# Exploring a minibinder for Immunity protein 22

The target is Immunity protein 22 from Streptomycetaceae.

Target sequence: MGASGWDYVTPYRGSIEATLEALHDEVFQEMYGDGEEYASRAELYEDEEFMGEEGTHSVLDVRWIVESAEPPQPTDYFTVRPLSEARLRHHFGTDRPTVRQYEDAMARAHEAMRTRNRLDADTSLLAEDRMRWTGVHVLLHTDGRPTHVGFFGSSGD

Starting binder sequence: MIDERRLKRLEGMSKFEIFMILRNMAEDEDDEEARDFYKEVKKISKNGKDLSDEIKQEAIEFLLQFRN

All structures and binding outcomes here are computed predictions, not laboratory measurements.

## Glutamate 17 to tyrosine

If we change the binder's glutamate 17 to tyrosine, does it hold the target any differently?

Result: Yes, it is predicted to hold on better. This helix 2 position trades a salt bridge to target Arg63 for contact with target Trp64 and Phe78. An aromatic ring probably suits these hydrophobic neighbours better than a charge does. The variant becomes the current lead.

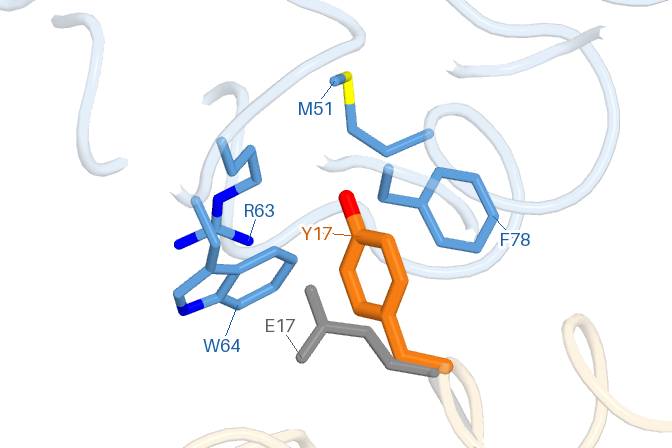
Glutamate 17 (gray) to tyrosine (orange), with target Met51, Arg63, Trp64 and Phe78 in blue. The close-ups each come from a single predicted structure, whose polar contacts are dashed; the text counts only contacts that most of the models share.

## Isoleucine 18 to valine

Does changing isoleucine 18 to valine reduce the binder's affinity?

Result: No, predicted affinity stays about the same. Neither side chain at this helix 2 position keeps in touch with the target, though binder Tyr17 gains contact and a hydrogen bond with target Arg63. Isoleucine stays.

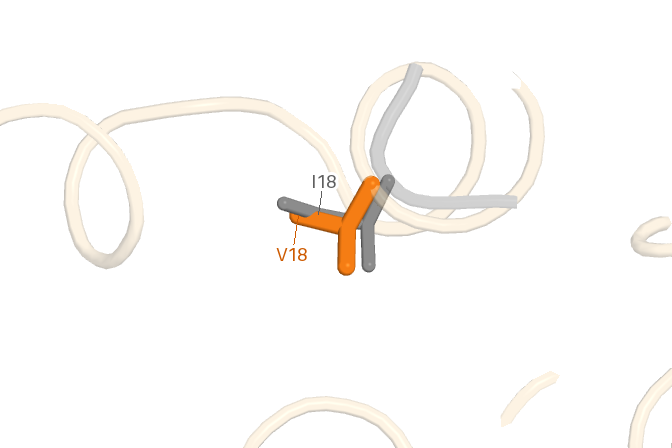
Isoleucine 18 to valine, with no target residue near enough to show.

## Serine 14 to lysine

With serine 14 changed to lysine, is binding tightened or loosened?

Result: Loosened, according to the prediction. The binder's loop serine hydrogen-bonds to target Glu48, whereas lysine rests against that residue and forms a salt bridge with target Glu46. The small serine's hydrogen bond may be worth more than a flexible charge pair. Serine stays.

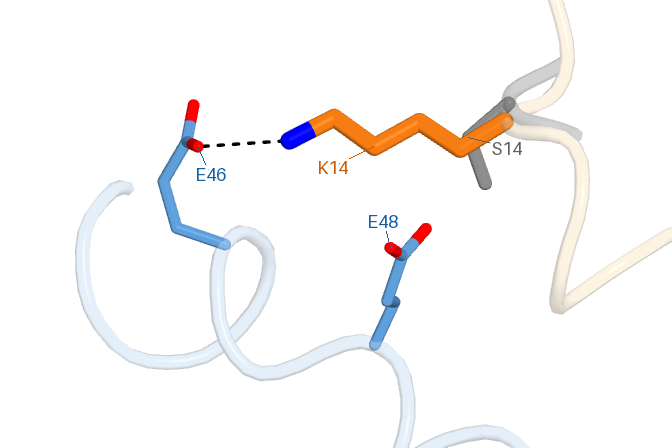
Serine 14 to lysine, with target Glu46 and Glu48.

## Methionine 13 to phenylalanine

True or false: the methionine 13 to phenylalanine variant and the current lead bind about equally?

Result: False; the variant is predicted to bind worse. This loop position still touches target Trp64 and now reaches Phe78, while binder Tyr17 meets target Met51. Those gains do not explain the loss, though a rigid ring may fit less comfortably than flexible methionine. The change is dropped.

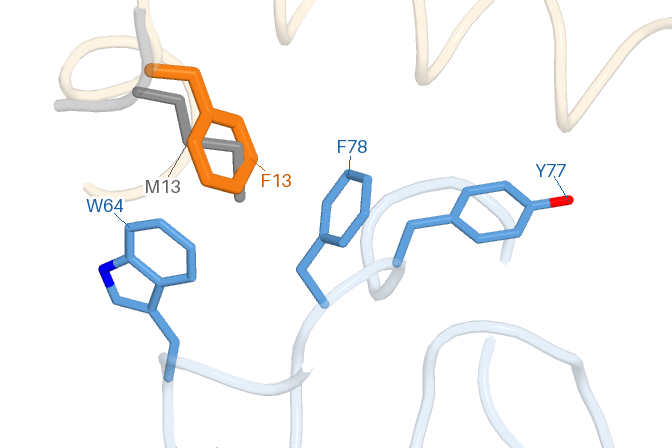
Methionine 13 to phenylalanine, with target Trp64, Tyr77 and Phe78.

## Leucine 10 to proline

Is binding better after changing leucine 10 to proline?

Result: No, predicted binding is far worse. Both residues touch target Thr75, but binder Arg6 loses its hydrogen bond to that threonine, and binder Glu29 parts from target Pro74. Proline lacks a backbone amide hydrogen and probably distorts helix 1. New contacts between binder Tyr17 and target Arg63 do not compensate, and leucine stays.

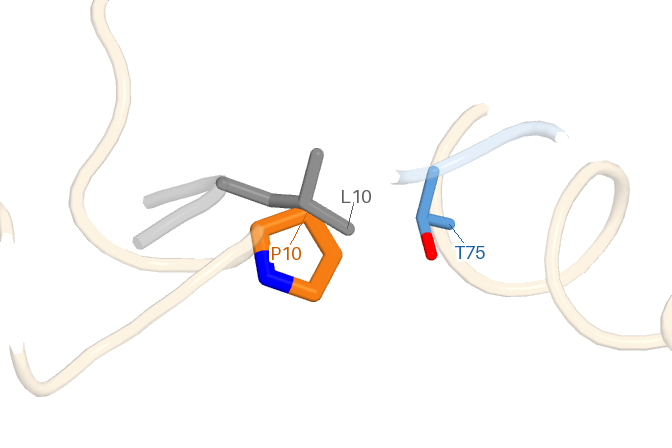
Leucine 10 to proline, beside target Thr75.

## Leucine 63 to isoleucine

If we change leucine 63 to isoleucine, does the binder hold on any differently?

Result: Not really; the modelled hold is similar. In helix 4, leucine only grazes target Thr75, while isoleucine sits against both Pro74 and Thr75. Binder Glu29 loses contact with target Pro74, perhaps offsetting the gain. The current lead stands.

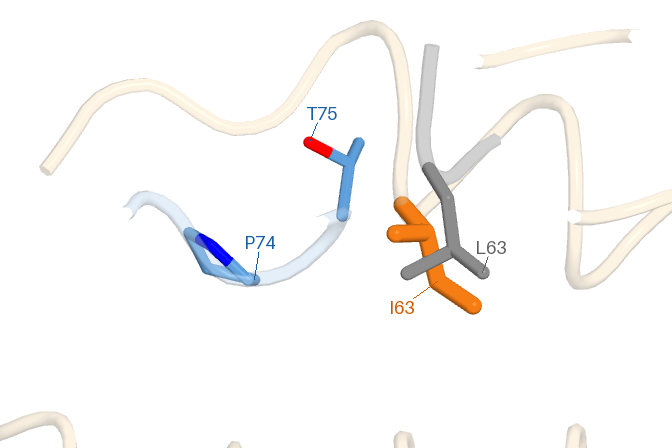
Leucine 63 to isoleucine, with target Pro74 and Thr75.

## Asparagine 24 to leucine

Does changing asparagine 24 to leucine reduce affinity?

Result: No, computed affinity is about level. This helix 2 position keeps its contact and backbone hydrogen bond with target Tyr77. Leucine also reaches target Phe78 and Trp133, but the added hydrophobic contact brings no evident benefit. Asparagine stays.

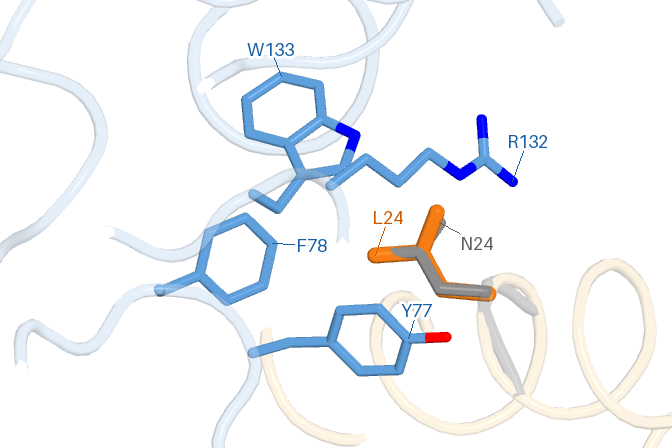
Asparagine 24 to leucine, with target Tyr77, Phe78, Arg132 and Trp133.

## Arginine 9 to methionine

With arginine 9 changed to methionine, is binding tightened or loosened?

Result: Tightened, as modelled. From helix 1, arginine forms a salt bridge with target Asp76 and a hydrogen bond to the target's Thr75 backbone. Methionine gives up both, keeps contact with target Trp64 and Thr79, and adds Val66. This largely nonpolar patch seems to prefer an uncharged partner. The variant becomes the current lead.

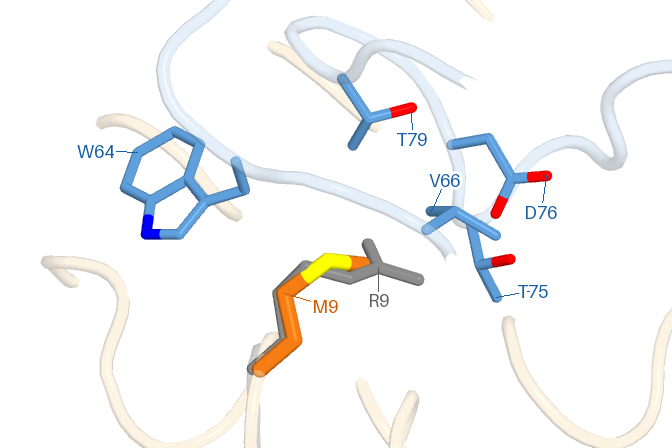
Arginine 9 to methionine, with target Trp64, Val66, Thr75, Asp76 and Thr79.

## Asparagine 24 to methionine, methionine 25 to isoleucine, aspartate 28 to tyrosine

True or false: changing asparagine 24 to methionine, methionine 25 to isoleucine and aspartate 28 to tyrosine leaves binding about equal?

Result: False; predicted binding is far worse. Helix 2 still touches target Pro74 and Tyr77 and now reaches Trp133, but binder positions 24 and 28 lose their hydrogen bonds to Tyr77. Target Arg132 also loses its salt bridges with binder Asp28 and Glu27. Breaking this polar network is a plausible cause, though no single change can be blamed. All three are dropped.

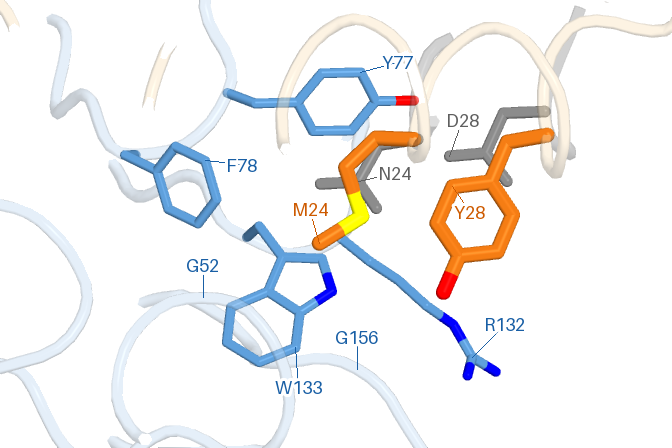
Asparagine 24 to methionine and aspartate 28 to tyrosine, near target Tyr77, Phe78, Arg132 and Trp133.

## Arginine 6 to glutamine, arginine 23 to leucine, leucine 63 to phenylalanine

Is binding better after changing arginine 6 to glutamine, arginine 23 to leucine and leucine 63 to phenylalanine?

Result: No, it is predicted to be far worse. The variant cannot be placed reliably on the target, so its contacts are unknown. In the current lead, Arg6 in helix 1 bonds with target Thr75 and Asp76, while binder Arg23 and Leu63 only brush the surface. Losing Arg6 may therefore matter most, but its effect is not isolated. None of the changes is kept.

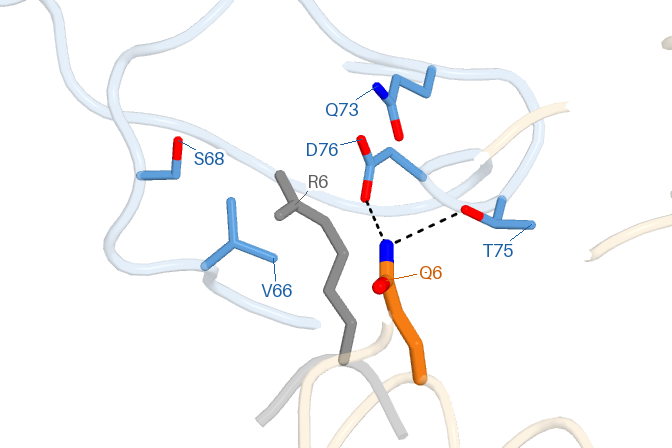
Arginine 6 to glutamine, near target Gln73, Thr75 and Asp76.

## Phenylalanine 19 to tyrosine

If we change phenylalanine 19 to tyrosine, does the binder's hold differ?

Result: Not really; it is expected to be much as before. Neither ring makes lasting contact with the target from this helix 2 position, so the added hydroxyl presumably has little to offer. Phenylalanine stays.

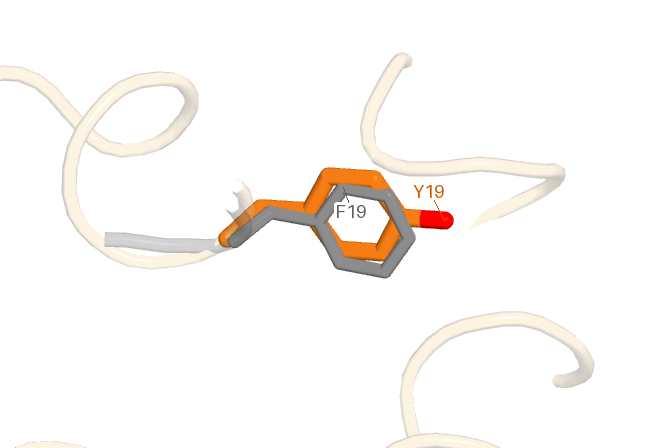
Phenylalanine 19 to tyrosine, with no target residue close enough to draw.

## Phenylalanine 16 to leucine

Does changing phenylalanine 16 to leucine reduce affinity?

Result: No, it leaves predicted affinity about as it is. Both side chains lie against target Glu48 and Glu49, suggesting that this helix 2 position does not require a ring. Binder Arg23 gains a salt bridge to target Glu53, while binder Met20 loses touch with target Phe78. The current lead stands.

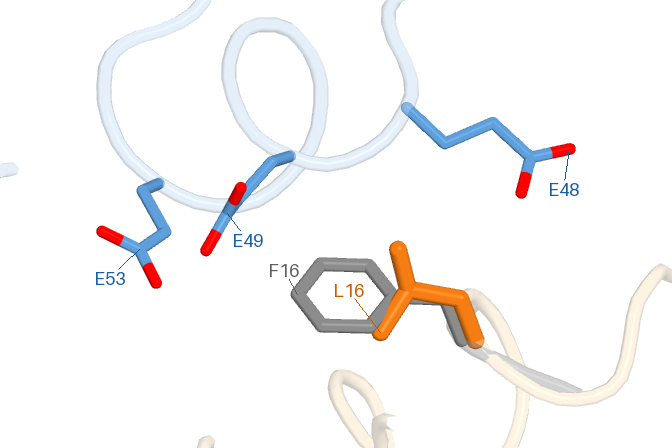
Phenylalanine 16 to leucine, with target Glu48, Glu49 and Glu53.

## Arginine 5 to tyrosine

With arginine 5 changed to tyrosine, is binding tightened or loosened?

Result: Seemingly neither, in the prediction. This helix 1 position exchanges a salt bridge with target Glu67 for a hydrogen bond to the target's Ile65 backbone and contact along Ile65, Val66 and Glu67. Binder Arg6 also gains a hydrogen bond to target Gln73. Gains and losses may cancel, and the change is not kept.

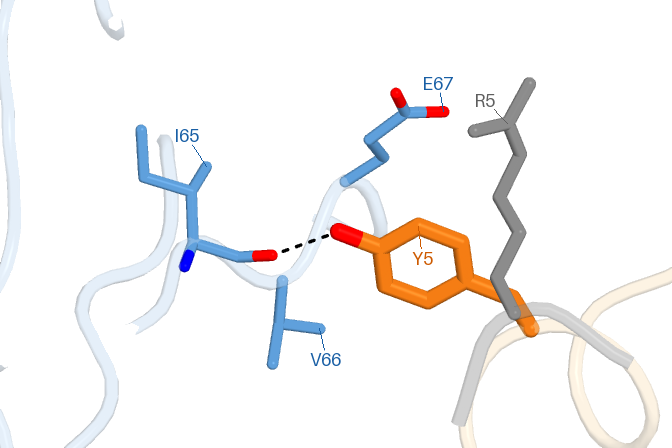
Arginine 5 to tyrosine, with target Ile65, Val66 and Glu67.

## Arginine 5 to histidine, methionine 20 to leucine, arginine 67 to valine

True or false: changing arginine 5 to histidine, methionine 20 to leucine and arginine 67 to valine leaves binding about equal?

Result: False; the variant is predicted to bind better. Binder His5 still touches target Glu67 but replaces the salt bridge with a hydrogen bond to the target's Ile65 backbone. In helix 2, Leu20 stays against target Gly52 and Phe78 and leaves Glu53. In the binder's tail, Val67 keeps contact with target Gln73 and adds Thr75. Shorter, less flexible side chains may settle more readily, but the credit cannot be divided among them. The variant becomes the current lead.

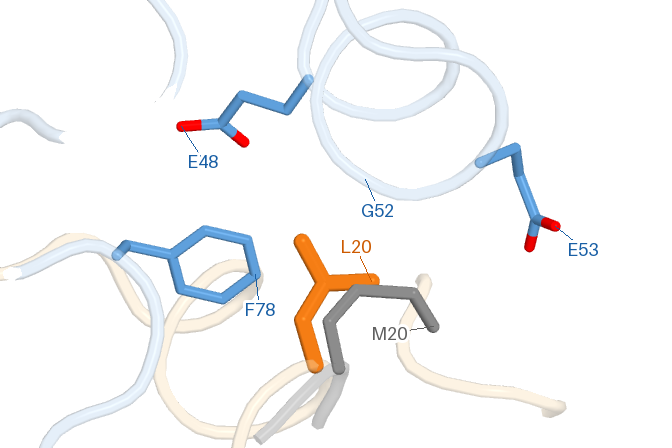
Methionine 20 to leucine, with target Glu48, Gly52, Glu53 and Phe78.

## Isoleucine 21 to valine

Is binding better after changing isoleucine 21 to valine?

Result: Not better; computed binding is essentially unchanged. Valine preserves this helix 2 position's contacts with target Tyr77 and Phe78 and adds Thr75. Either branched hydrophobic residue appears to suit the aromatic surface. Isoleucine stays.

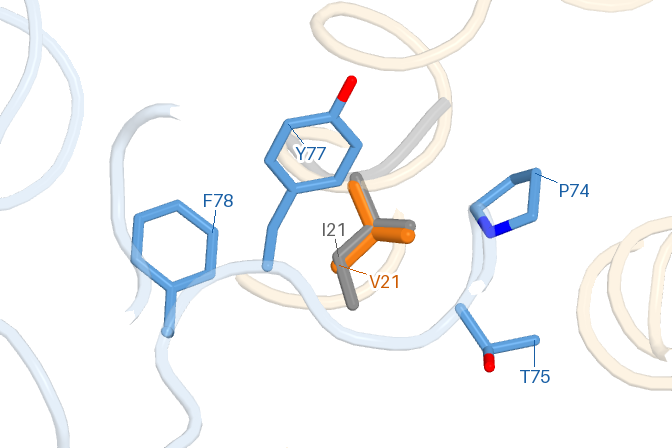
Isoleucine 21 to valine, with target Pro74, Thr75, Tyr77 and Phe78.

## Phenylalanine 66 to lysine

If we change phenylalanine 66 to lysine, does the binder hold on any differently?

Result: Not really, by the prediction. Both residues lean on target Pro74 from helix 4, with lysine's carbon chain perhaps standing in for the ring. Binder Arg6 and Asp28 add contact with target Thr75 and Arg132, respectively. The change is not kept.

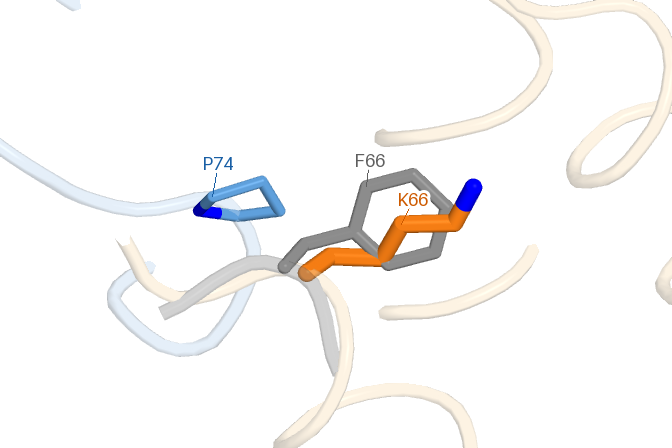
Phenylalanine 66 to lysine, beside target Pro74.

## Arginine 6 to aspartate, phenylalanine 16 to glycine, aspartate 28 to valine

Does changing arginine 6 to aspartate, phenylalanine 16 to glycine and aspartate 28 to valine reduce affinity?

Result: Yes, predicted affinity falls sharply. No trustworthy bound arrangement emerges, so only the old contacts offer clues. Aspartate may repel target Asp76, the former partner of binder Arg6. Glycine removes the side chain lying against target Glu48 and Glu49 and may weaken helix 2. Valine cannot reproduce aspartate's bonds to target Tyr77 and Arg132. Any of these could contribute, and all are dropped.

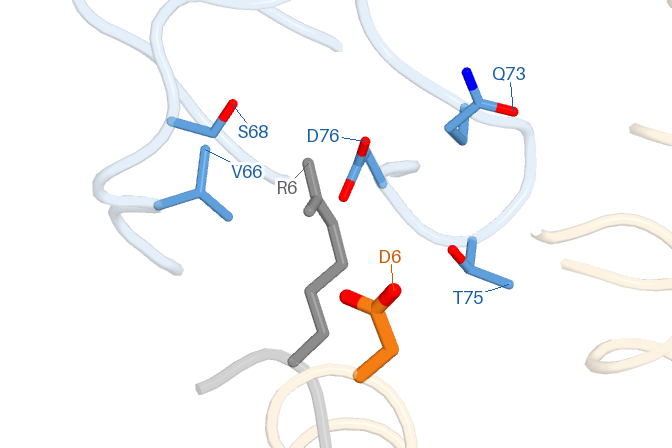
Arginine 6 to aspartate, near target Gln73, Thr75 and Asp76.

## Asparagine 24 to leucine

With asparagine 24 changed to leucine, now in the updated lead, is binding tightened or loosened?

Result: Seemingly neither, as computed. Leucine again keeps the backbone hydrogen bond and contact with target Tyr77 while adding Phe78 and Trp133. As before, more contact does not translate into stronger predicted binding. Asparagine stays.

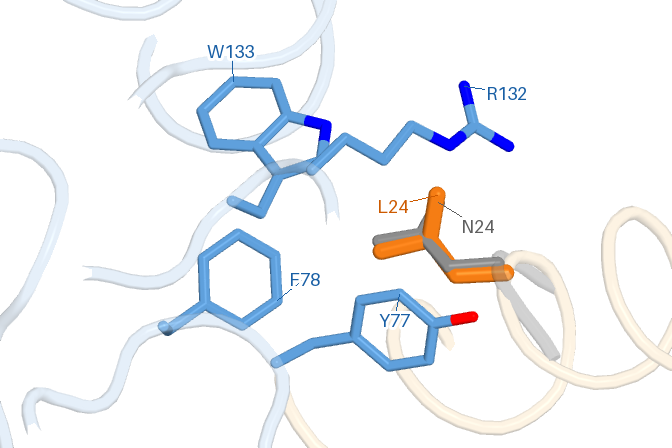
Asparagine 24 to leucine, with target Tyr77, Phe78, Arg132 and Trp133.

## What does this target want from a binder?

The best design carries arginine 5 to histidine, arginine 9 to methionine, glutamate 17 to tyrosine, methionine 20 to leucine and arginine 67 to valine. It is predicted to bind far better than the starting design, with a confidently modelled interface.

Final binder sequence: MIDEHRLKMLEGMSKFYIFLILRNMAEDEDDEEARDFYKEVKKISKNGKDLSDEIKQEAIEFLLQFVN

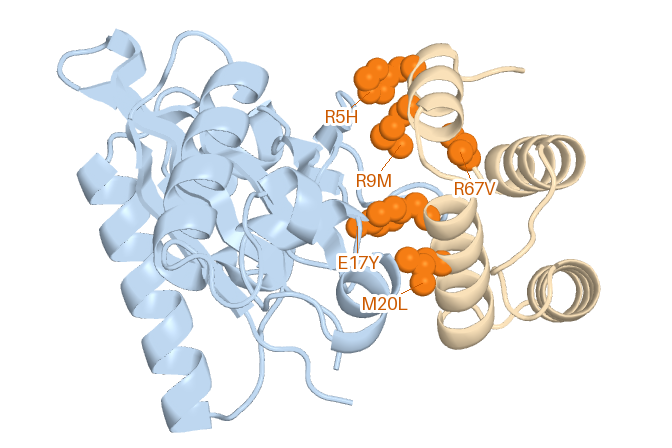
The final complex, with the target pale blue, the binder pale orange and side chains that differ from the start as orange spheres.

The predictions favor hydrophobic cover around target Trp64, Val66 and Phe78. Binder Met9 and Tyr17 are the clearest evidence, since each helps as a single change despite giving up a salt bridge. Binder Met13, Leu20 and Ile21 complete this surface, and valine serves equally at 21, as does leucine at nearby 16. The binder's His5, Leu20 and Val67 are supported only as a group.

Around that core, the predictions favor keeping polar partners: binder Ser14 for target Glu48, binder Arg6 for target Thr75 and Asp76, and binder Glu27 and Asp28 for target Arg132, with Asp28 also bonding to target Tyr77. The case for the charged residues is less direct, resting on variants with several changes.

They disfavor proline at binder position 10, phenylalanine at 13, lysine at 14, and combinations that strip away those polar partners.